# Swaps in a minibinder against an archaeal DUF3168 protein

The target was a DUF3168 domain-containing protein from Candidatus Bathyarchaeota archaeon.

Target sequence: MSVEDPKTTLMNLIKTNISLTKDDDITPATVHVSHEWFNSRLFKDFDAQITVGLAEGSMEKLNVGGSWVRYSDRYRIIGWSVDKTGITGKEMRWKLRREIERIIRANRKNPGGALSFVDVKEVIEGEDVNSKPPYWRVEVTVITHRYEKI

Starting binder: GLEEQVKKTHKEIMDLIADFSYQLYNVPGYKWYLDKDSEDGDPDYEDYQEFTEENYLEVLKIEKDFFKKFNKLNKELNKLEKEYEEELANQ

Co-folded model of the target and the binder:
Amino acid sequence: MSVEDPKTTLMNLIKTNISLTKDDDITPATVHVSHEWFNSRLFKDFDAQITVGLAEGSMEKLNVGGSWVRYSDRYRIIGWSVDKTGITGKEMRWKLRREIERIIRANRKNPGGALSFVDVKEVIEGEDVNSKPPYWRVEVTVITHRYEKI
Amino acid sequence: GLEEQVKKTHKEIMDLIADFSYQLYNVPGYKWYLDKDSEDGDPDYEDYQEFTEENYLEVLKIEKDFFKKFNKLNKELNKLEKEYEEELANQ
């Protein structure tokens, strides 16, 4: 029996709960959420982009005869924005950060799929100054725990 | 039956484990203490918390309480699994 990929669990958690608005704070903004690579061409059809990727993982036994294991994985949930009509990229980056943090913090225990726990670990903001217009980025590192009896 | 008891006890353990993770990460500074040697950039703009001796003592209490319950339930689970396997072998 296959276990749902935690990237898919996190993607669905974000996708079903995220609520974004344009600069007017009234008009809904659209967002593409995936566990694929960042794709700047998606800004043609979407106001914002969120990508989910595995950063690193580890495993340890709970030291009870070796029958139970905890997988401690870190994922990066990255929000991407750009200046568009009605959208200031920098402001959308803040809205993306706020929503990702809210969603993860509201669902820390049993967030779905095989995940038992998730939490926000760090947030790093950045920008890609080499693009025209510049892309704005917020990287939210999320710690996850998944447990399994072997 | 025995199969249902195995599933119920396993679920109780899964719930306890989720609570354990949740309780640990509620202790101020715990998540940053685990990664203090990390090079992954600024740990947090405004949310960073130091991990104090009092916080460490709280972690030890959480661990003690968890393992007491976990060991009891896991012993029961192993017993039930053995009994269920014997039931199937006798059919």
């Amino acid at each position: 029996m296959s276990v749902e990929d935690p990237k898919t669990t996190l993607m669905n958690l974000i996708k079903t709960n995220i609520s974004l608005t344009k600069d007017d704070d009234i008009t809904p903004a659209t967002v593409h959420v995936s566990h694929e690579w960042f794709n700047s061409r998606l800004f043609k059809d979407f106001d914002a982009q969120i990508t989910v990727g595995l950063a690193e993982g580890s495993m340890e036994k709970l030291n009870v005869g070796g029958s139970w294991v905890r997988y401690s994985d870190r994922y990066r949930i990255i929000g991407w924005s750009v200046d568009k009509t009605g959208i200031t990229g920098k402001e959308m980056r803040w809205k993306l950060r706020r929503e990702i943090e809210r969603i993860i913090r509201a669902n820390r225990k049993n967030p779905g799929g095989a995940l038992s726990f998730v939490d926000v670990k760090e947030v790093i903001e950045g920008e890609d100054v080499n693009s025209k217009p510049p892309y704005w980025r917020v990287e939210v590192t999320v710690i996850t725990h998944r447990y399994e009896k072997i | 039956g025995l199969e249902e008891q195995v599933k119920k006890t396993h679920k109780e353990i899964m719930d306890l484990i989720a609570d354990f993770s949740y309780q640990l990460y509620n202790v101020p500074g715990y998540k940053w203490y685990l990664d203090k040697d990390s090079e992954d950039g600024d740990p947090d703009y405004e949310d960073y918390q130091e991990f104090t001796e009092e916080n460490y003592l709280e972690v030890l209490k959480i661990e003690k309480d968890f393992f007491k319950k976990f060991n009891k339930l896991n012993k029961e689970l192993n017993k039930l699994e053995k009994e269920y396997e014997e039931e199937l072998a006798n059919q």

Every structure and effect described here was predicted by computation, and none was measured.

## Helix 2, helix 3 and the loop between them

The first mutant was D40E+F70Y. Binder loop residue D40 formed salt bridges with target R74 and R76, close to the like charges of target E56 and E122, while F70 in helix 3 rested against target L62 and W68. Predicted binding was sharply down against the parent sequence, here the starting binder. No reliable complex emerged, so neither the longer acid nor the added hydroxyl could be singled out.

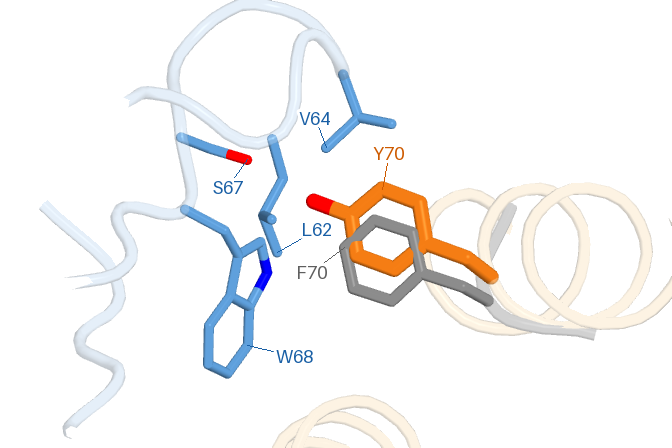
F70Y, with the mutant laid onto the parent's pose near target L62, V64, S67 and W68 (old side chain gray, new one orange, target residues blue). Each close-up shows one of several predicted models, with close polar atoms joined by dashes; a bond that most other predictions lack is treated as absent in the text.

The next swap was K31R in helix 2. The lysine formed a salt bridge with target D119, hydrogen-bonded to the backbone of V120 and lay against K121. Engineered into the parent sequence, the swap greatly loosened modelled binding. The arginine kept the V120 bond and added a backbone hydrogen bond to K121, but it lost the salt bridge and came near the positive charge of target R105. Binder W32 and D35 also stopped resting on K121. The bulkier guanidinium group probably fitted the site poorly despite carrying the same charge.

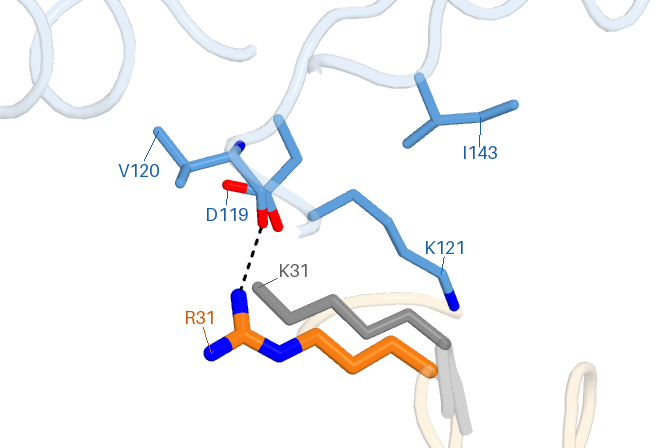
K31R beside target D119, V120, K121 and I143.

F70L changed only the helix 3 ring that met target L62 and W68. With this swap, affinity was expected to fall steeply. The mutant could not be placed on the target with confidence. Leucine is hydrophobic but smaller and not flat, which suggested that the position depended on the size and shape of phenylalanine.

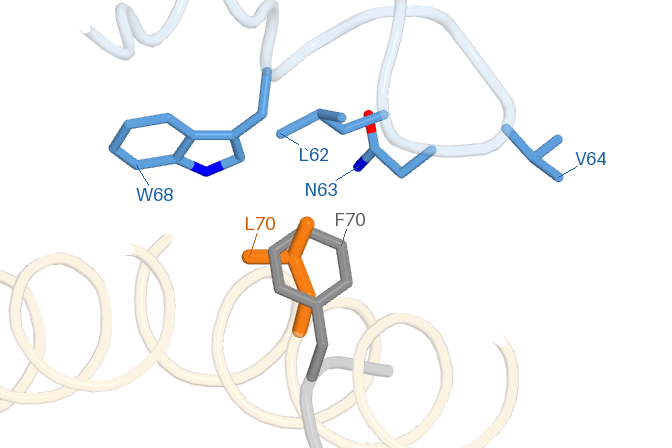
F70L beside target L62, N63, V64 and W68.

## Helices 1 and 3

In S21D+N74D, the helix 1 serine had touched target F117 and H145 and hydrogen-bonded to H145 and Y147. The helix 3 asparagine had hydrogen-bonded to target W68. Computed binding went up relative to the parent sequence. D21 formed a salt bridge with target R70, hydrogen-bonded to S116 and Y147, and lay against F117, H145 and Y147. D74 kept the W68 bond and added one to target N63, while binder Y25 gained a hydrogen bond to target H145. Both carboxylates seemed to find suitable partners, though their contributions could not be separated. This mutant became the parent sequence.

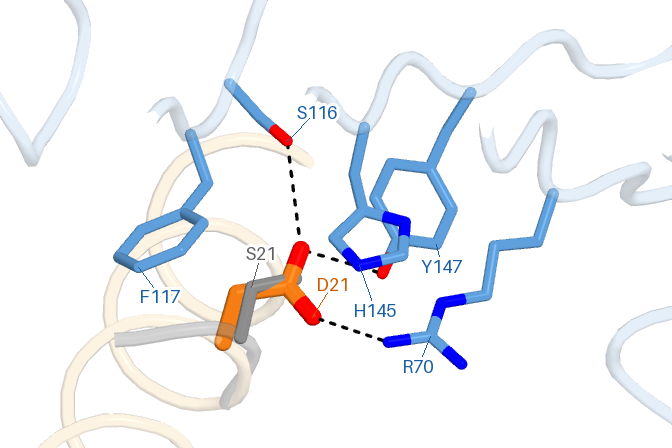
S21D among target R70, S116, F117, H145 and Y147.

F70V+E81D altered helix 3, where F70 now touched target L62, N63 and W68, and E81 lay against target K149 in a salt bridge. Introduced into the parent sequence, the pair severely weakened predicted binding. The complex was too uncertain to yield contacts. The loss of the ring could have been enough, given F70L, but the shorter reach of aspartate may also have mattered.

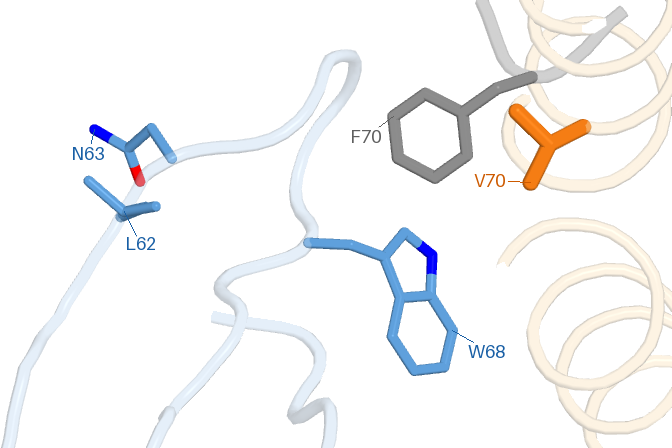
F70V beside target L62, N63 and W68.

N26S shortened a helix 1 side chain that hydrogen-bonded to target R108. In this case, affinity was expected to stay about the same. The serine only grazed R108, so the original bond probably contributed little. The parent sequence kept N26.

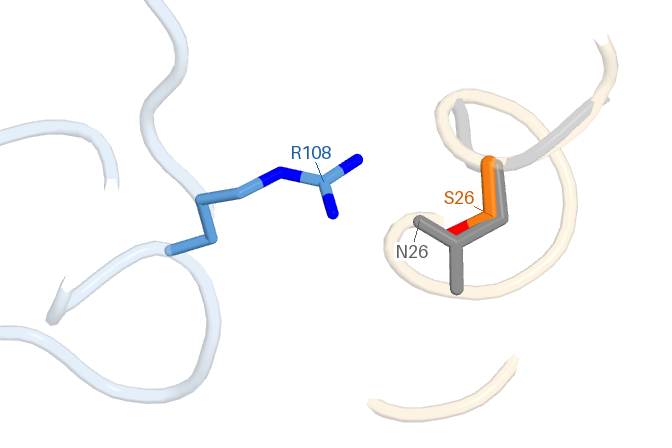
N26S beside target R108.

F67Y added a hydroxyl to a helix 3 ring that leaned on target L62. Modelled binding was flat against the parent sequence. The tyrosine kept that contact and hydrogen-bonded to the L62 backbone, while binder D74 lost its bond to target N63. The gain and loss may have cancelled, and the swap was not retained.

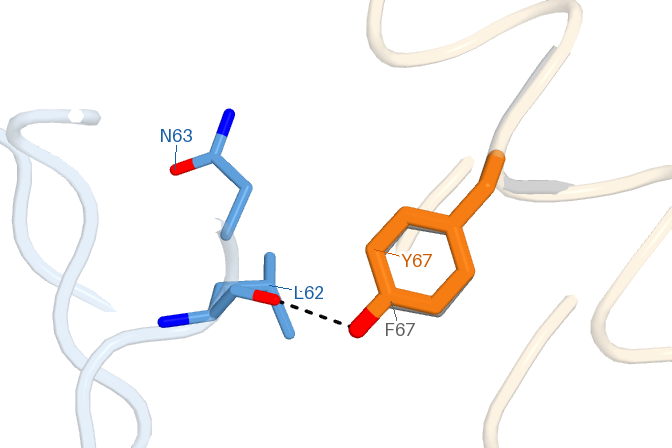
F67Y beside target L62 and N63.

Y22F removed the hydroxyl from a helix 1 ring lying along target R108 and K109. Built into the parent sequence, the swap preserved predicted binding. Phenylalanine touched the same residues, suggesting that the ring, lying against their long side chains, supplied the useful contact. Y22 stayed in place.

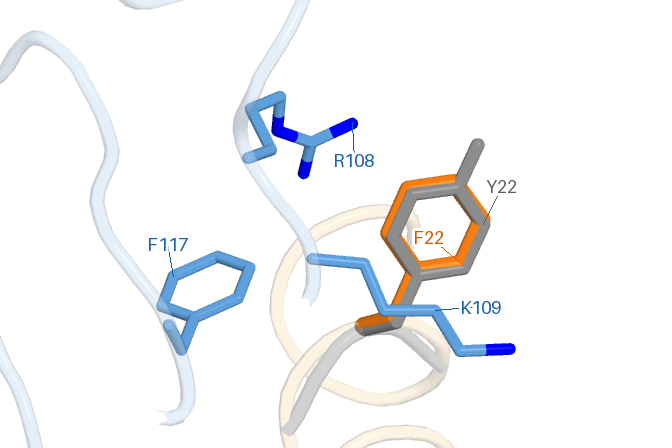
Y22F beside target R108, K109 and F117.

## Helix 1 and the loop

D21S+Y45D combined a reversion with a loop swap. Binder D21 engaged target R70, S116, F117, H145 and Y147, and Y45 hydrogen-bonded to target R105 while covering K121, E122 and V123. With both changes, computed affinity decreased. S21 resumed its original contacts, without the R70 salt bridge, and D45 only brushed K121 and E122. Binder A18 gained contact with target S116, but Y25 lost its bond to target H145. The missing salt bridge, the missing ring or both could have explained the decline, and the mutant was set aside.

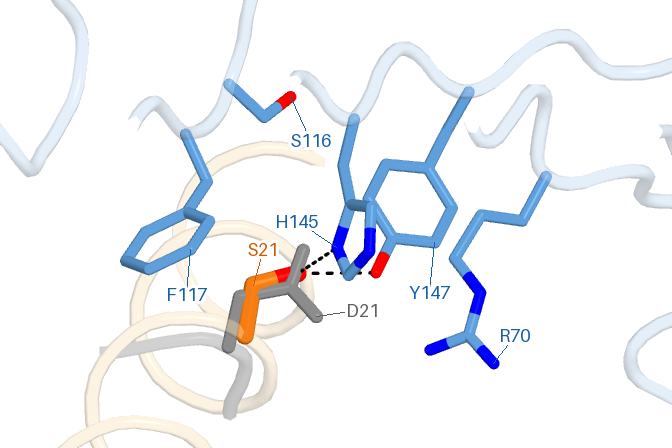
D21S among target R70, S116, F117, H145 and Y147.

D35H replaced a loop aspartate that formed salt bridges with target R74 and K121. Predicted binding was far below that of the parent sequence. The histidine touched K121 but made neither salt bridge. Binder Y25 lost its contact with target I143 and its bond to H145, which binder D21 picked up. Binder Y45 lost its bond to target R105, and D40 moved near the like charge of target E122. A largely neutral side chain probably could not anchor the loop to this basic patch.

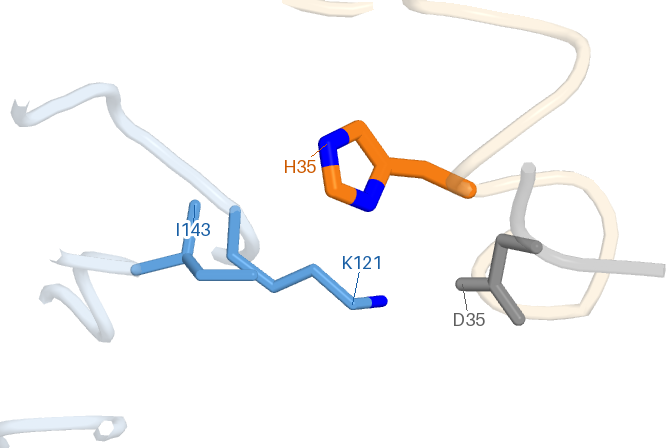
D35H beside target K121 and I143, with the old binder laid onto the new pose.

D47Q neutralized another loop aspartate, which paired with target R105 but sat near acidic E101. Placed in the parent sequence, it left modelled binding essentially unchanged. The glutamine hydrogen-bonded to R105, and relief from repulsion may have offset the lost salt bridge. The swap was not carried forward.

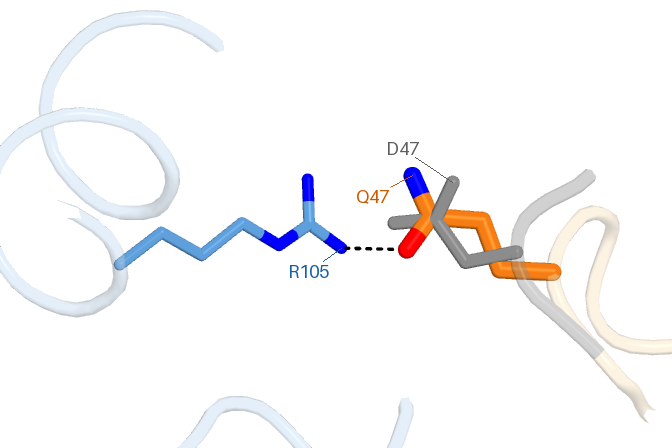
D47Q beside target R105.

In A18N+D35Q, the helix 1 alanine had touched target K109, and the loop aspartate had paired with target R74 and K121. With these swaps, affinity was expected to drop greatly. No dependable binding arrangement was found. The result agreed with a need for negative charge at binder position 35, although crowding by the larger N18 could not be excluded.

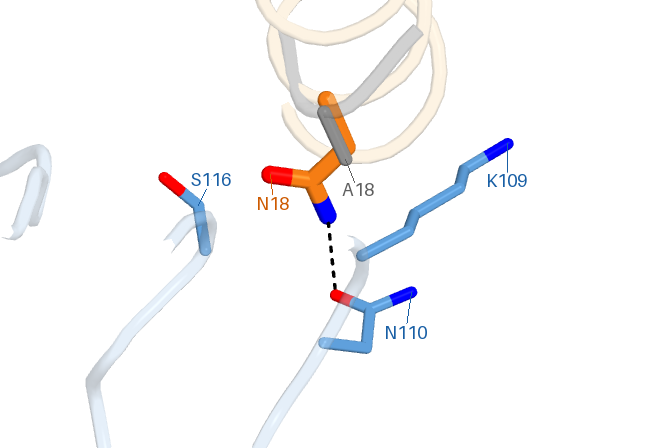
A18N near target K109, N110 and S116.

Y25W+Y45N changed two tyrosines. Y25 in helix 1 lay on target F117, I143 and H145, with a hydrogen bond to H145 and a backbone hydrogen bond to R108. Y45 in the loop met target R105, K121, E122 and V123. Computed binding was heavily down against the parent sequence. W25 lay instead against target R108, F117 and D119, hydrogen-bonding to D119, and N45 made no lasting contact. Binder D21 lost its salt bridge to target R70 while gaining a bond to H145, and binder K31 lost its bond to the target V120 backbone. The larger indole may have shifted helix 1, but its effect was not separated from the removal of the loop ring.

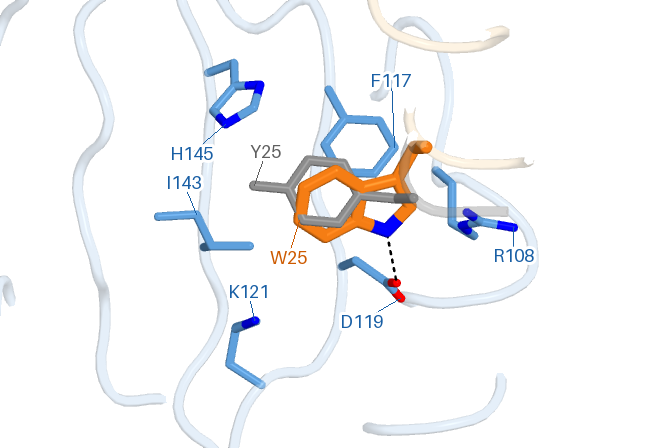
Y25W among target R108, F117, D119, K121, I143 and H145.

## The surface around target W68

F66Y+L77F enlarged two helix 3 residues, with F66 touching target L62 and L77 touching target K149. Engineered into the parent sequence, the pair greatly loosened predicted binding. The mutant had no trustworthy position on the target, so contacts offered no explanation. Either swap might have crowded the interface or disturbed the binder's own fold.

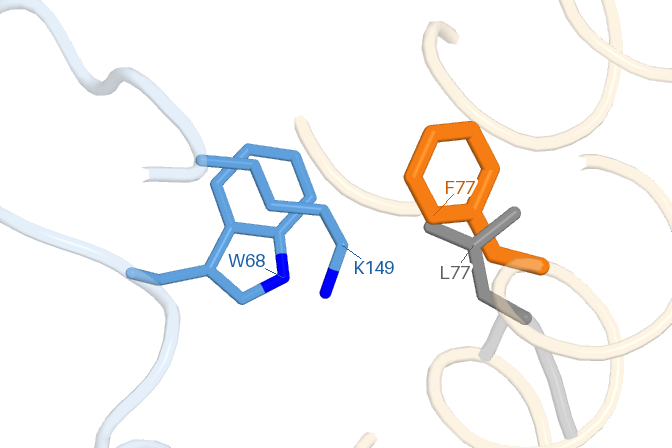
L77F near target W68 and K149.

I17G removed a helix 1 side chain that rested on target W68 and Y147. With this swap, affinity was expected to increase. The G17 backbone hydrogen-bonded to Y147. Binder M14 newly reached target Y147, A18 reached S116 and L77 reached W68. In the loop, Y45 lost contact with target E122, and D47 was no longer near target E101. Glycine usually destabilizes helices and removes hydrophobic surface, but here the space may have let the binder settle closer. The swap was kept.

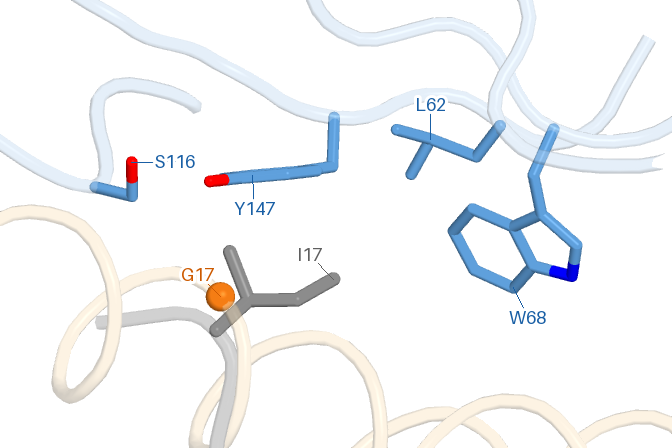
I17G among target L62, W68, S116 and Y147.

## The resulting complex

The best design carried I17G+S21D+N74D. It had a confidently modelled interface and was predicted to bind far better than the starting binder.

Final binder: GLEEQVKKTHKEIMDLGADFDYQLYNVPGYKWYLDKDSEDGDPDYEDYQEFTEENYLEVLKIEKDFFKKFNKLDKELNKLEKEYEEELANQ

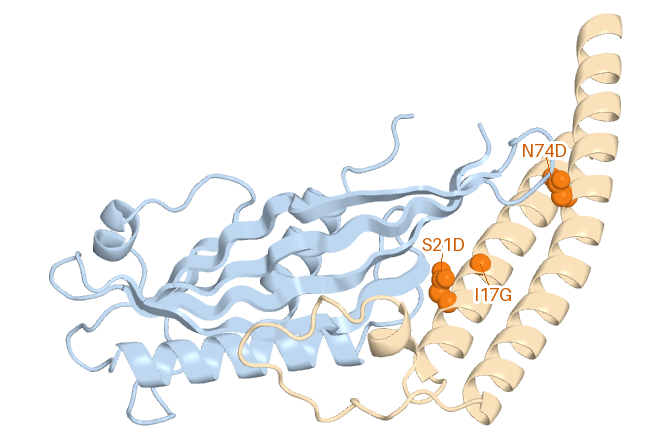
The whole final complex, with the target pale blue, the binder pale orange and the side chains that differ from the start shown as orange spheres.

## What the target wants from a binder

The predictions favored a closely fitted hydrophobic surface over target L62 and W68, supplied by binder H10, I13, M14, F66, F67, F70 and L77. Position 70 favored phenylalanine, since leucine alone was very costly and the pairs containing tyrosine or valine fared as badly. Position 17 favored glycine over isoleucine, apparently allowing the backbone to meet target Y147.

Around this surface, they favored well-placed charged and polar groups. Binder D21 toward target R70 and D74 toward target N63 and W68 helped as a pair. Lysine at binder position 31 suited target D119, and aspartate at 35 suited the basic patch of target R74 and K121. Binder Y25 covered target F117, I143 and H145, and E81 paired with target K149, though these and Y45 were changed only in pairs.

Binder positions 22, 26, 47 and 67 tolerated the modest swaps tried. The predictions argued against losing the ring at 70, using arginine at 31 or neutralizing 35 and, less certainly, against adding bulk at 18, 25, 66 or 77.